Designing a nanobody against ribosomal silencing factor RsfS

This site on the bacterial ribosomal silencing factor RsfS poses a mixed chemical problem. Aromatic and aliphatic side chains on its strands and helices lie beside polar, charged loops, and a binder must cover them while compensating any polar group it removes from water. All structures and binding outcomes here are computed, not measured.

The target sequence is: MSEMAISMKEKVELIKKVMEDKKAKNIIDINVGLKSSIADYFVICTGNTNKTIQAIADELTEKMELENLKILSISGYRDANWILIDFGDIIVHVFDEDTRDFYRIEELWS

The starting nanobody is: EVQLVESGGGLVQPGGSLRLSCAASGVSFRTLIMGWFRQAPGKGREFVATHVDRGGRVRTNYADSVKGRFTISRDNAGNSVYLQMNSLRAEDTAVYYCLFILTDSVTGDSPGYYWGQGTQVTVSS

Here is the predicted structure of the unmutated complex.
């Protein structure tokens, strides 16, 4: 048993706290497919500029690794209109406003 | 360019079965989530089922309305997803869309949500 294990909800809240600290907007979490047993969470936010979006992703990478939440992959970092960070059971989406409005992911999964 | 092609829809009587298929073509991708959604007339798209495979861990999720009747699966190559629909009911009538959430397997460039064109399922006596 790991002494460092934190719950899924605690991981989600830590991610949201990092987003808040980096001044992300419209921060939400969605329990995608949670109706019975195992759930993947989306945590979604908006950054104002490509550099802000990259900074949010950088801080998440650093802070979550300290909590043993390992990054499986990161996509879209260079263009930074949508960065997808795969933490395993949690997928983080950092959007610019236009891209978030286009895809409307929270409406699809809620 | 990535294209998703659904097939297998049709007209079926209540209690019948259909098997939907969705094949991805285009470029090499690492698929994060594969799923099925449906849209009945006058309604928004509704979640039906997802298949998530990350690092060998496979998870499936189903909407409560289809649990026990529908089964999502994928082929070994990971480029096709299937929806076996059994014990169909009139309320299952909808256009069914597959969804792939993909990342570029080579560089990790921009992710994408890719939808198929939809396939009609009509359950009517």
């Amino acid at each position: 048993m790991s002494e460092m294990a934190i719950s899924m909800k605690e991981k989600v809240e830590l991610i949201k706290k990092v987003m808040e600290d980096k001044k992300a907007k419209n921060i939400i979490d969605i329990n995608v497919g949670l109706k019975s047993s195992i759930a993947d969470y989306f945590v979604i936010c908006t950054g104002n500029t490509n550099k802000t979006i990259q900074a949010i992703a950088d801080e998440l990478t650093e802070k979550m690794e300290l909590e043993n939440l390992k990054i499986l992959s990161i996509s879209g970092y260079r263009d930074a209109n949508w960065i997808l960070i795969d933490f395993g059971d949690i997928i983080v989406h950092v959007f610019d406003e236009d891209t978030r409005d286009f895809y409307r992911i929270e409406e699809l999964w809620s | 360019e990535v294209q998703l092609v659904e097939s297998g829809g049709g007209l079926v009587q209540p209690g019948g079965s259909l098997r939907l298929s969705c094949a991805a073509s285009g470029v090499s991708f690492r698929t994060l989530i594969m799923g099925w959604f449906r849209q009945a007339p006058g309604k928004g798209r509704e979640f039906v089922a997802t298949h998530v495979d990350r690092g060998g861990r496979v998870r499936t999720n189903y909407a409560d309305s289809v649990k026990g009747r529908f089964t999502i699966s994928r082929d070994n190559a990971g480029n096709s997803v299937y929806l076996q629909m059994n014990s169909l009911r009139a309320e299952d009538t909808a256009v069914y869309y597959c969804l792939f959430i993909l990342t570029d397997s080579v560089t990790g460039d921009s992710p994408g949500y890719y939808w198929g064109q939809g396939t009609q399922v009509t359950v009517s006596s």

Numbering is sequential along each chain, not by an antibody scheme. Every swap is in the binder, whose variable loops are CDR1, CDR2 and CDR3. Three-letter residue names belong to the target unless marked as the binder's. Each trial is built on the running best and compared with it, and only improvements carry forward.

Trial 1 swaps tyrosine 113 to glycine in CDR3. The tyrosine rests against Trp82, Tyr103, Ile105 and Leu108 and hydrogen-bonds to Trp109. The swap is predicted to be neutral. The modelled pose is too uncertain to explain why losing the ring costs so little.

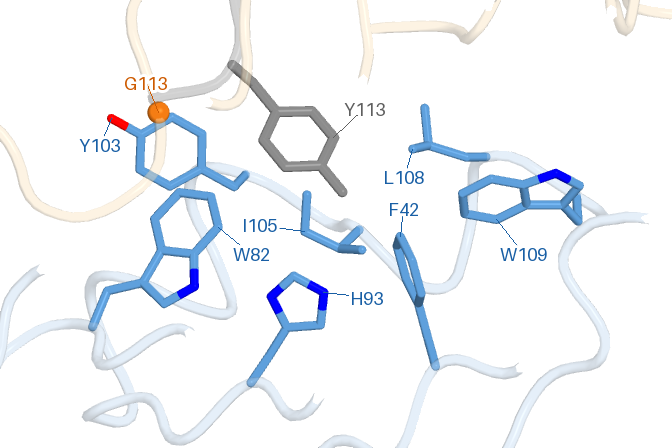
Tyrosine 113 to glycine near Trp82, Tyr103 and Trp109, with the old side chain gray, the new residue orange and the target blue. Each close-up shows one of several predicted models, with close polar atoms joined by dashes; the text counts only contacts that most of the models share.

Trial 2 swaps leucine 32 to methionine in CDR1 and serine 110 to asparagine in CDR3. The leucine touches Leu84, and the serine hydrogen-bonds to Asp79. Predicted binding is about the same. Asparagine keeps that bond, while methionine finds no stable partner. The binder's Thr103 now meets Leu84, perhaps compensating.

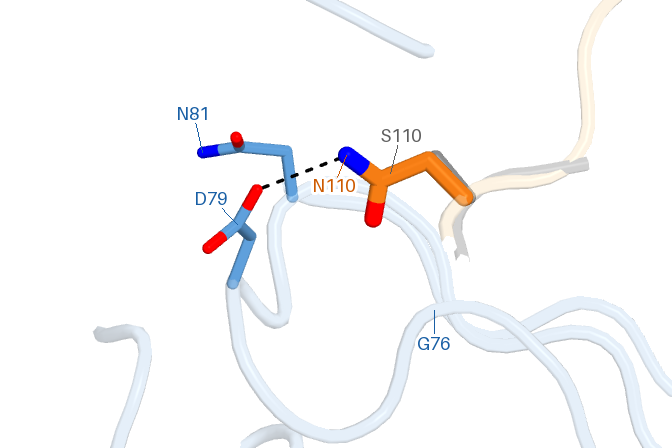
Serine 110 to asparagine, beside Gly76, Asp79 and Asn81.

Trial 3 swaps tyrosine 113 to leucine, again replacing the ring in the hydrophobic patch around Trp82. The variant outperforms the start in silico and becomes the running best. Leucine retains Trp82, Tyr103 and Ile105 but gives up Leu108 and the bond to Trp109. A compact hydrocarbon may fit more comfortably, and the glycine result also suggests that the ring is dispensable.

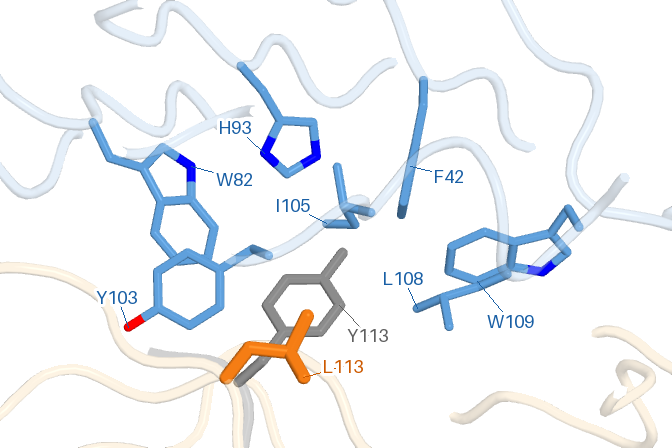
Tyrosine 113 to leucine, among Trp82, Tyr103, Ile105 and Leu108.

Trial 4 swaps glycine 108 to phenylalanine, at a CDR3 position with no lasting target contact. The predicted effect is neutral. The ring finds no partner either, and the binder's Arg54 loses its salt bridge to Asp86.

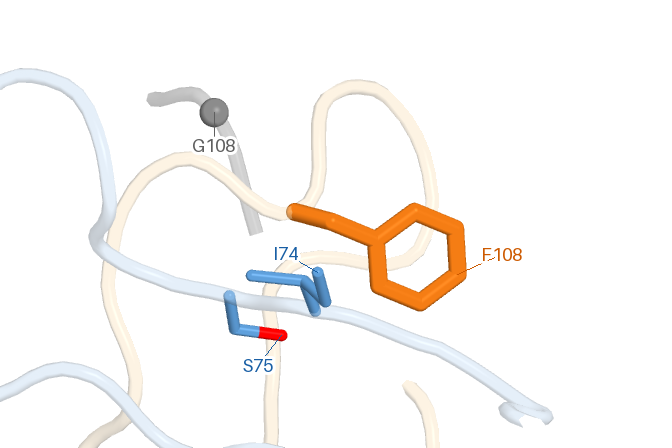
Glycine 108 to phenylalanine near Ile74 and Ser75, with the old binder laid onto the new pose.

Trial 5 swaps leucine 32 to glutamine and leucine 113 to glutamine. The first leucine touches Leu84, and the second Trp82, Tyr103 and Ile105. Predicted binding is weaker. Glutamine 32 has no stable contact, and glutamine 113 keeps only Tyr103, hydrogen-bonding to its backbone. Amides probably suit these oily surfaces poorly, though neither swap can be blamed alone.

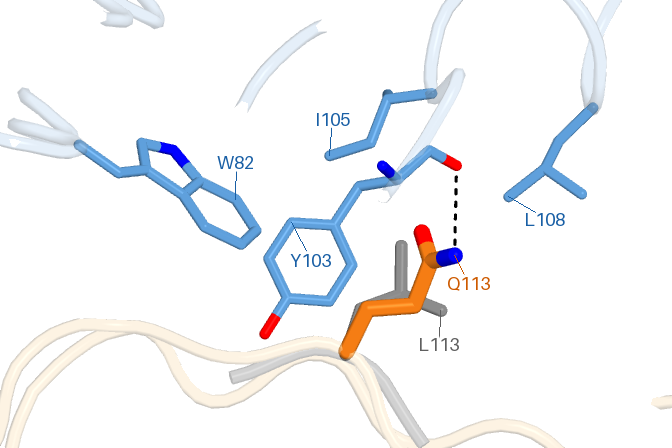
Leucine 113 to glutamine, with Trp82, Tyr103 and Ile105.

Trial 6 swaps glycine 55 to phenylalanine in CDR2, where the glycine has no consistent partner. The variant ties with the running best in silico. The ring reaches Leu72, so an added contact need not improve the prediction.

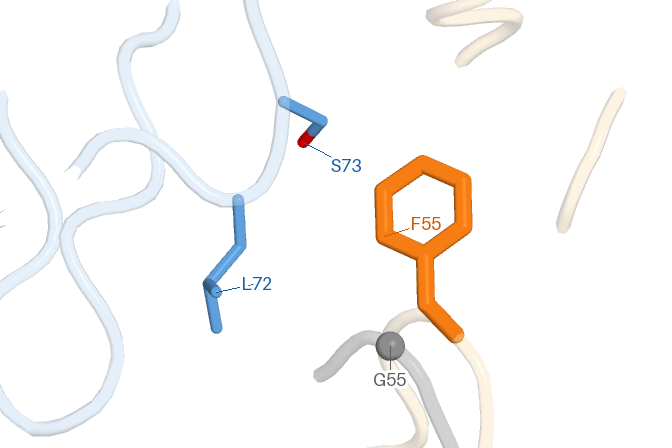
Glycine 55 to phenylalanine, beside Leu72 and Ser73.

Trial 7 swaps arginine 59 to alanine in CDR2. The arginine lies against Ile38 and forms a salt bridge with Asp89. Predicted binding is essentially unchanged. Alanine only grazes Gly33. The salt bridge may barely repay the cost of taking its charges out of water.

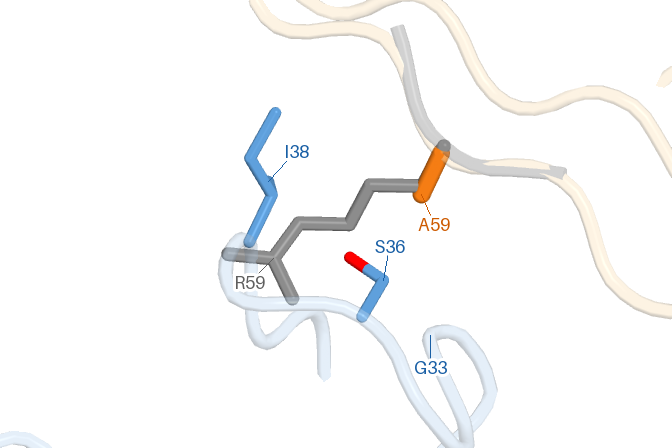
Arginine 59 to alanine near Gly33, Ser36 and Ile38, with the old binder laid onto the new pose.

Trial 8 swaps glycine 108 to serine and proline 111 to valine in CDR3. The glycine lacks a stable partner, while the proline sits on Ser75, Trp82 and Leu84. The pair is predicted to be beneficial, and both carry forward. Valine keeps the proline's contacts, serine 108 makes a backbone-to-backbone hydrogen bond with Gly76, and the binder's Asp109 makes another with Asp79. CDR3 seems to align better with the target's backbone, through either swap or both.

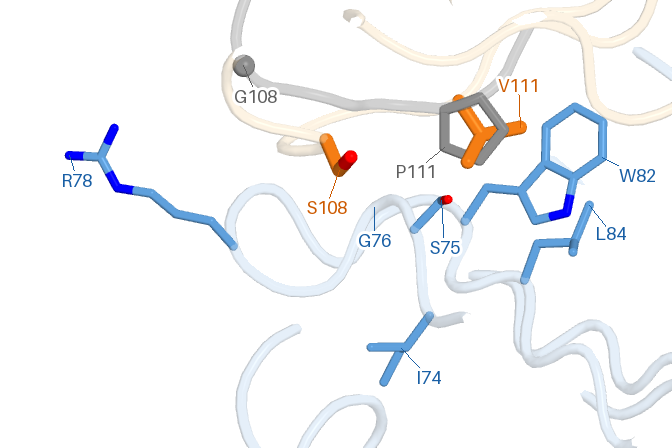
Proline 111 to valine and glycine 108 to serine, with Ser75, Gly76, Trp82 and Leu84.

Trial 9 swaps leucine 32 to tyrosine and, in CDR3, aspartate 109 to glutamate. The leucine touches Leu84. The aspartate forms a salt bridge with Arg78 and a backbone bond with the like-charged Asp79. Predicted binding is far weaker. Tyrosine keeps Leu84 and hydrogen-bonds to Asp86, while glutamate keeps the salt bridge but loses the backbone bond. The longer acid may displace the loop, or the bulky ring may be responsible.

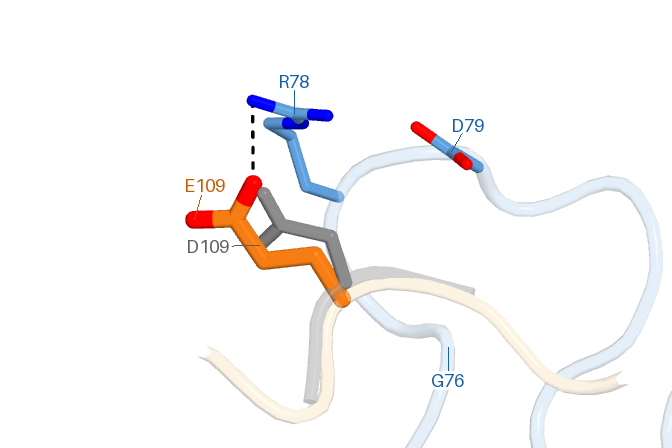
Aspartate 109 to glutamate, beside Gly76, Arg78 and Asp79.

Trial 10 swaps isoleucine 101 to alanine, at a CDR3 position touching Trp82. The variant underperforms in silico by a wide margin. Alanine still touches Trp82, but the binder adopts a different pose, suggesting that bulk here helps seat it.

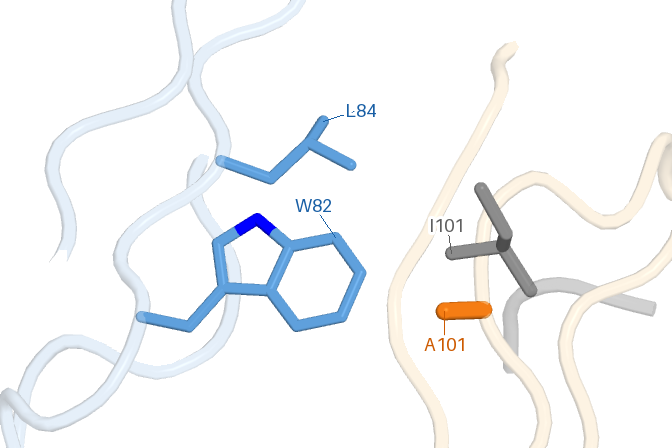
Isoleucine 101 to alanine, with Trp82 and Leu84.

Trial 11 swaps isoleucine 33 to glutamate in CDR1 and valine 52 to serine in CDR2. The isoleucine contacts Phe42, and the valine just brushes Ile91. Predicted binding is stronger, and both swaps join the running best. Glutamate hydrogen-bonds to Ser36 and Ser37 and lies against Ile38 and Trp109. Serine bonds to the side chain and backbone of Ser37, while the binder's Thr50 and His51 gain bonds to Lys35 and Ser37, respectively. The pair probably works by giving this loop's hydroxyls and backbone the polar partners that hydrocarbons cannot supply.

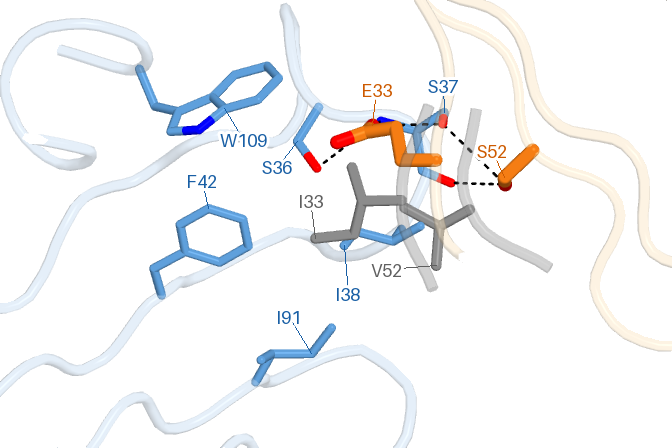
Isoleucine 33 to glutamate and valine 52 to serine, with Ser36, Ser37, Ile38, Phe42 and Ile91.

Trial 12 swaps arginine 59 to threonine and valine 111 to arginine. Arginine 59 now bonds to the backbone of Gly33 and Ala39 and pairs with Asp40, while the valine covers Ser75, Trp82 and Leu84. The combination is predicted to be strongly deleterious. Threonine bonds through its backbone to Ser37, the new arginine leaves Leu84 and bonds to Asn81, and the binder's Glu33 and Ser52 lose bonds to Ser37. Since alanine is tolerated at 59 in an earlier design, a long charged chain on a hydrophobic patch is the likelier culprit, though this is not isolated.

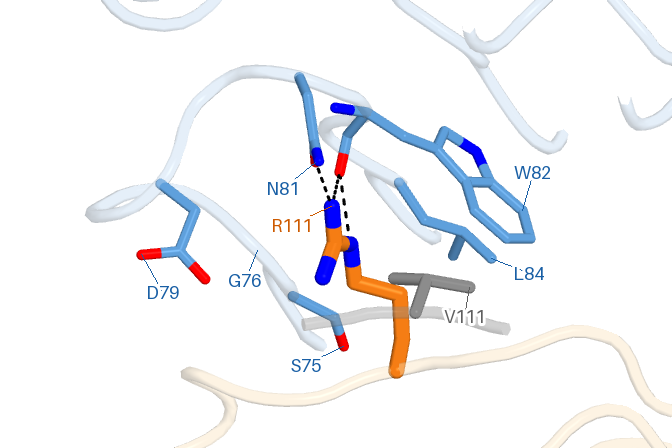
Valine 111 to arginine, near Ser75, Asn81, Trp82 and Leu84.

Trial 13 swaps glutamate 33 to histidine, replacing the partner of Ser36, Ser37, Ile38 and Trp109. The variant underperforms in silico. Histidine touches only Ile38, and binder positions 50 to 52 lose hydrogen bonds to the same loop. This single swap suggests that the glutamate supports a network beyond its own bonds.

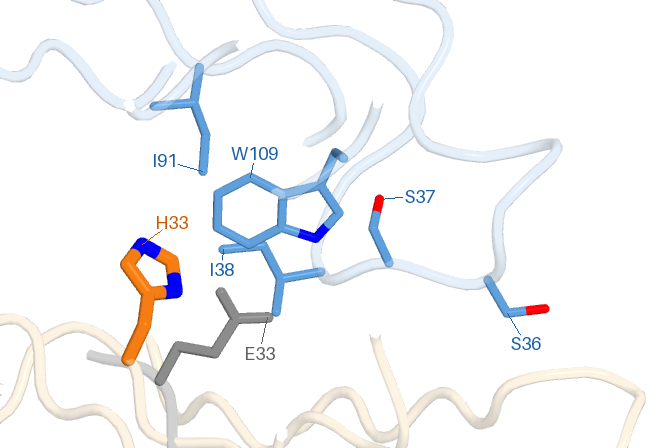
Glutamate 33 to histidine, with Ser36, Ser37, Ile38 and Trp109.

Trial 14 swaps isoleucine 101 to leucine. In the running best, the isoleucine only skims Trp109. The swap is predicted to be beneficial and is kept. Leucine settles against Trp82. The two side chains are the same size, so moving the branch point probably improves the fit while preserving the bulk that alanine lacks.

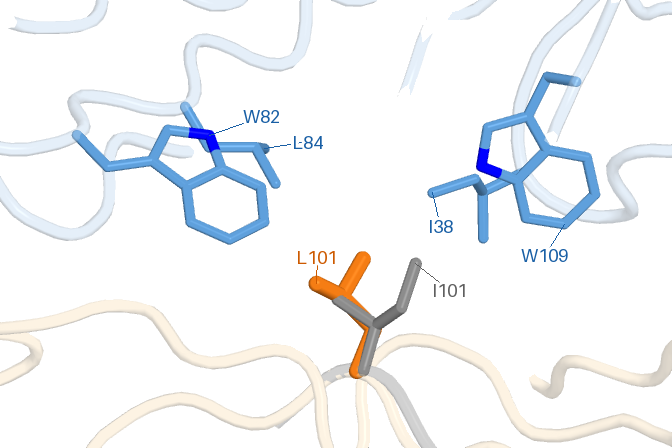
Isoleucine 101 to leucine, among Ile38, Trp82, Leu84 and Trp109.

Trial 15 swaps glutamate 33 to valine and arginine 59 to leucine. The glutamate bonds to Ser36 and Ser37, and the arginine to Gly33 and Asp40. Predicted binding is much weaker. Valine touches only Ile38, leucine contacts Ser37, and the binder's Thr50 and His51 lose their bonds to the loop. The resemblance to the histidine variant points to position 33, though the lost salt bridge may contribute.

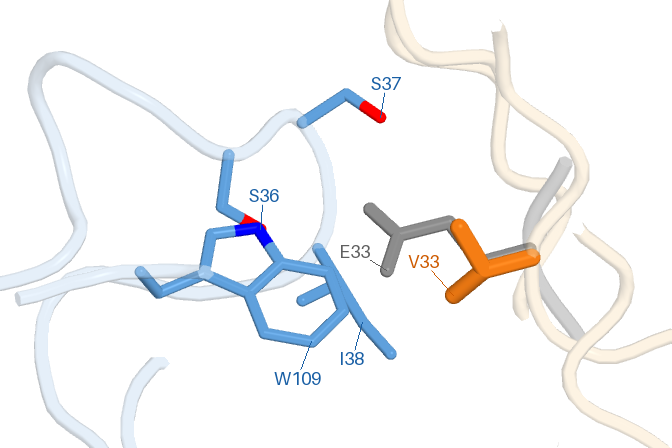
Glutamate 33 to valine, near Ser36, Ser37 and Ile38.

Trial 16 swaps serine 52 to leucine, where the serine hydrogen-bonds to Ser37. This is predicted to be deleterious. Leucine touches Ser37 without bonding to it, and the binder's Glu33 loses a bond there too. New bonds from the binder's Thr50 and Arg59 apparently cannot replace a small, well-placed hydroxyl.

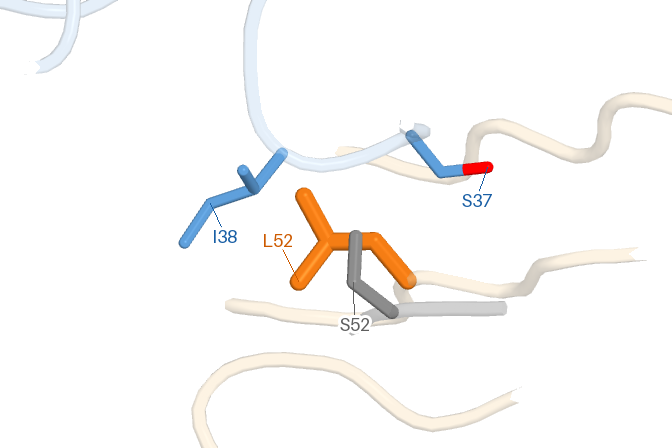
Serine 52 to leucine, beside Ser37 and Ile38.

Trial 17 swaps glutamate 33 to phenylalanine and aspartate 109 to glutamine. The glutamate bonds to Ser36 and Ser37, and the aspartate to Arg78 and Asp79. In silico, the variant underperforms severely. Phenylalanine keeps Ile38 and Trp109 but makes no hydrogen bonds, while glutamine keeps the backbone bond to Asp79 but loses the salt bridge. Either missing carboxylate could account for the drop.

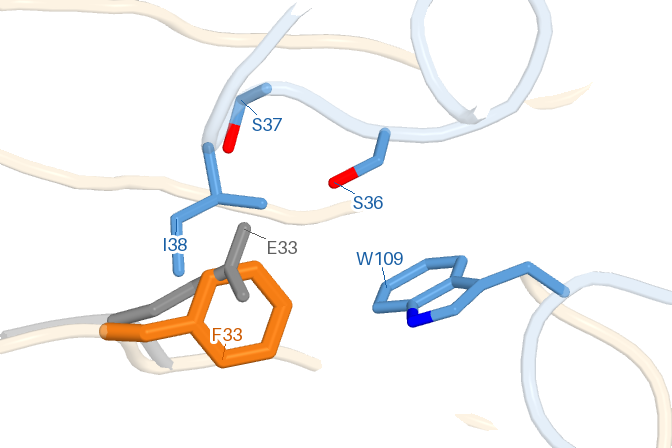
Glutamate 33 to phenylalanine, with Ser36, Ser37, Ile38 and Trp109.

Trial 18 swaps histidine 51 to threonine in CDR2 and aspartate 109 to leucine. The histidine's backbone bonds to Ser37, and the aspartate engages Arg78 and Asp79. Predicted binding is weaker. Threonine preserves the backbone bond, whereas leucine merely rests on Arg78, so the aspartate's lost polar contacts are the likelier cause.

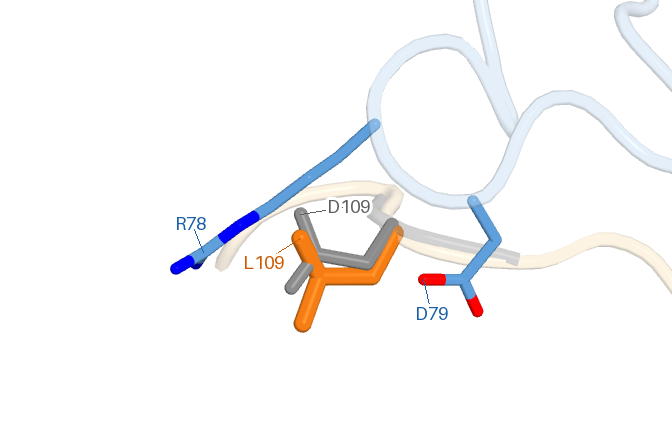
Aspartate 109 to leucine, beside Arg78 and Asp79.

The best design overall comes from trial 14. This binder carries Glu33, Ser52, Leu101, Ser108, Val111 and Leu113, far outperforms the start in silico, and has a confidently predicted interface.

Its sequence is: EVQLVESGGGLVQPGGSLRLSCAASGVSFRTLEMGWFRQAPGKGREFVATHSDRGGRVRTNYADSVKGRFTISRDNAGNSVYLQMNSLRAEDTAVYYCLFLLTDSVTSDSVGLYWGQGTQVTVSS

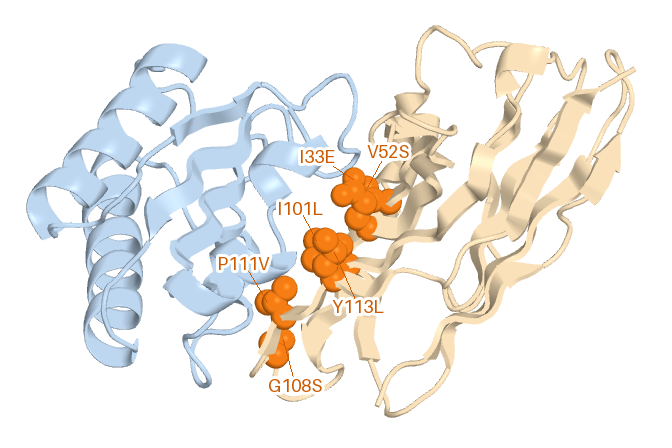
The final complex, with the target pale blue, the binder pale orange and side chains that differ from the start as orange spheres.

The predictions favor a binder that answers each part of the site with its own chemistry. Against the loop from Lys35 to Ile38, they favor glutamate at binder position 33 and a small hydroxyl at 52, supported by hydrogen bonds from 50 and 51. Around Trp82, Leu84 and Tyr103, they favor moderate aliphatic side chains: leucine at 101 and 113, and valine at 111. Along Gly76 to Asp79, they favor backbone pairing, as made by serine at 108 and by aspartate at 109, which also answers the charge of Arg78. The binder's framework Phe37 and Trp115 cover Leu108, though no trial tests them.

The clearest things to avoid are replacing the glutamate at 33, putting a bulky hydrocarbon at 52 and shrinking 101. Paired swaps also argue, less firmly, against arginine at 111, glutamine at 113 and replacing the aspartate at 109. Aromatic rings added at 55 or 108 bring no predicted gain.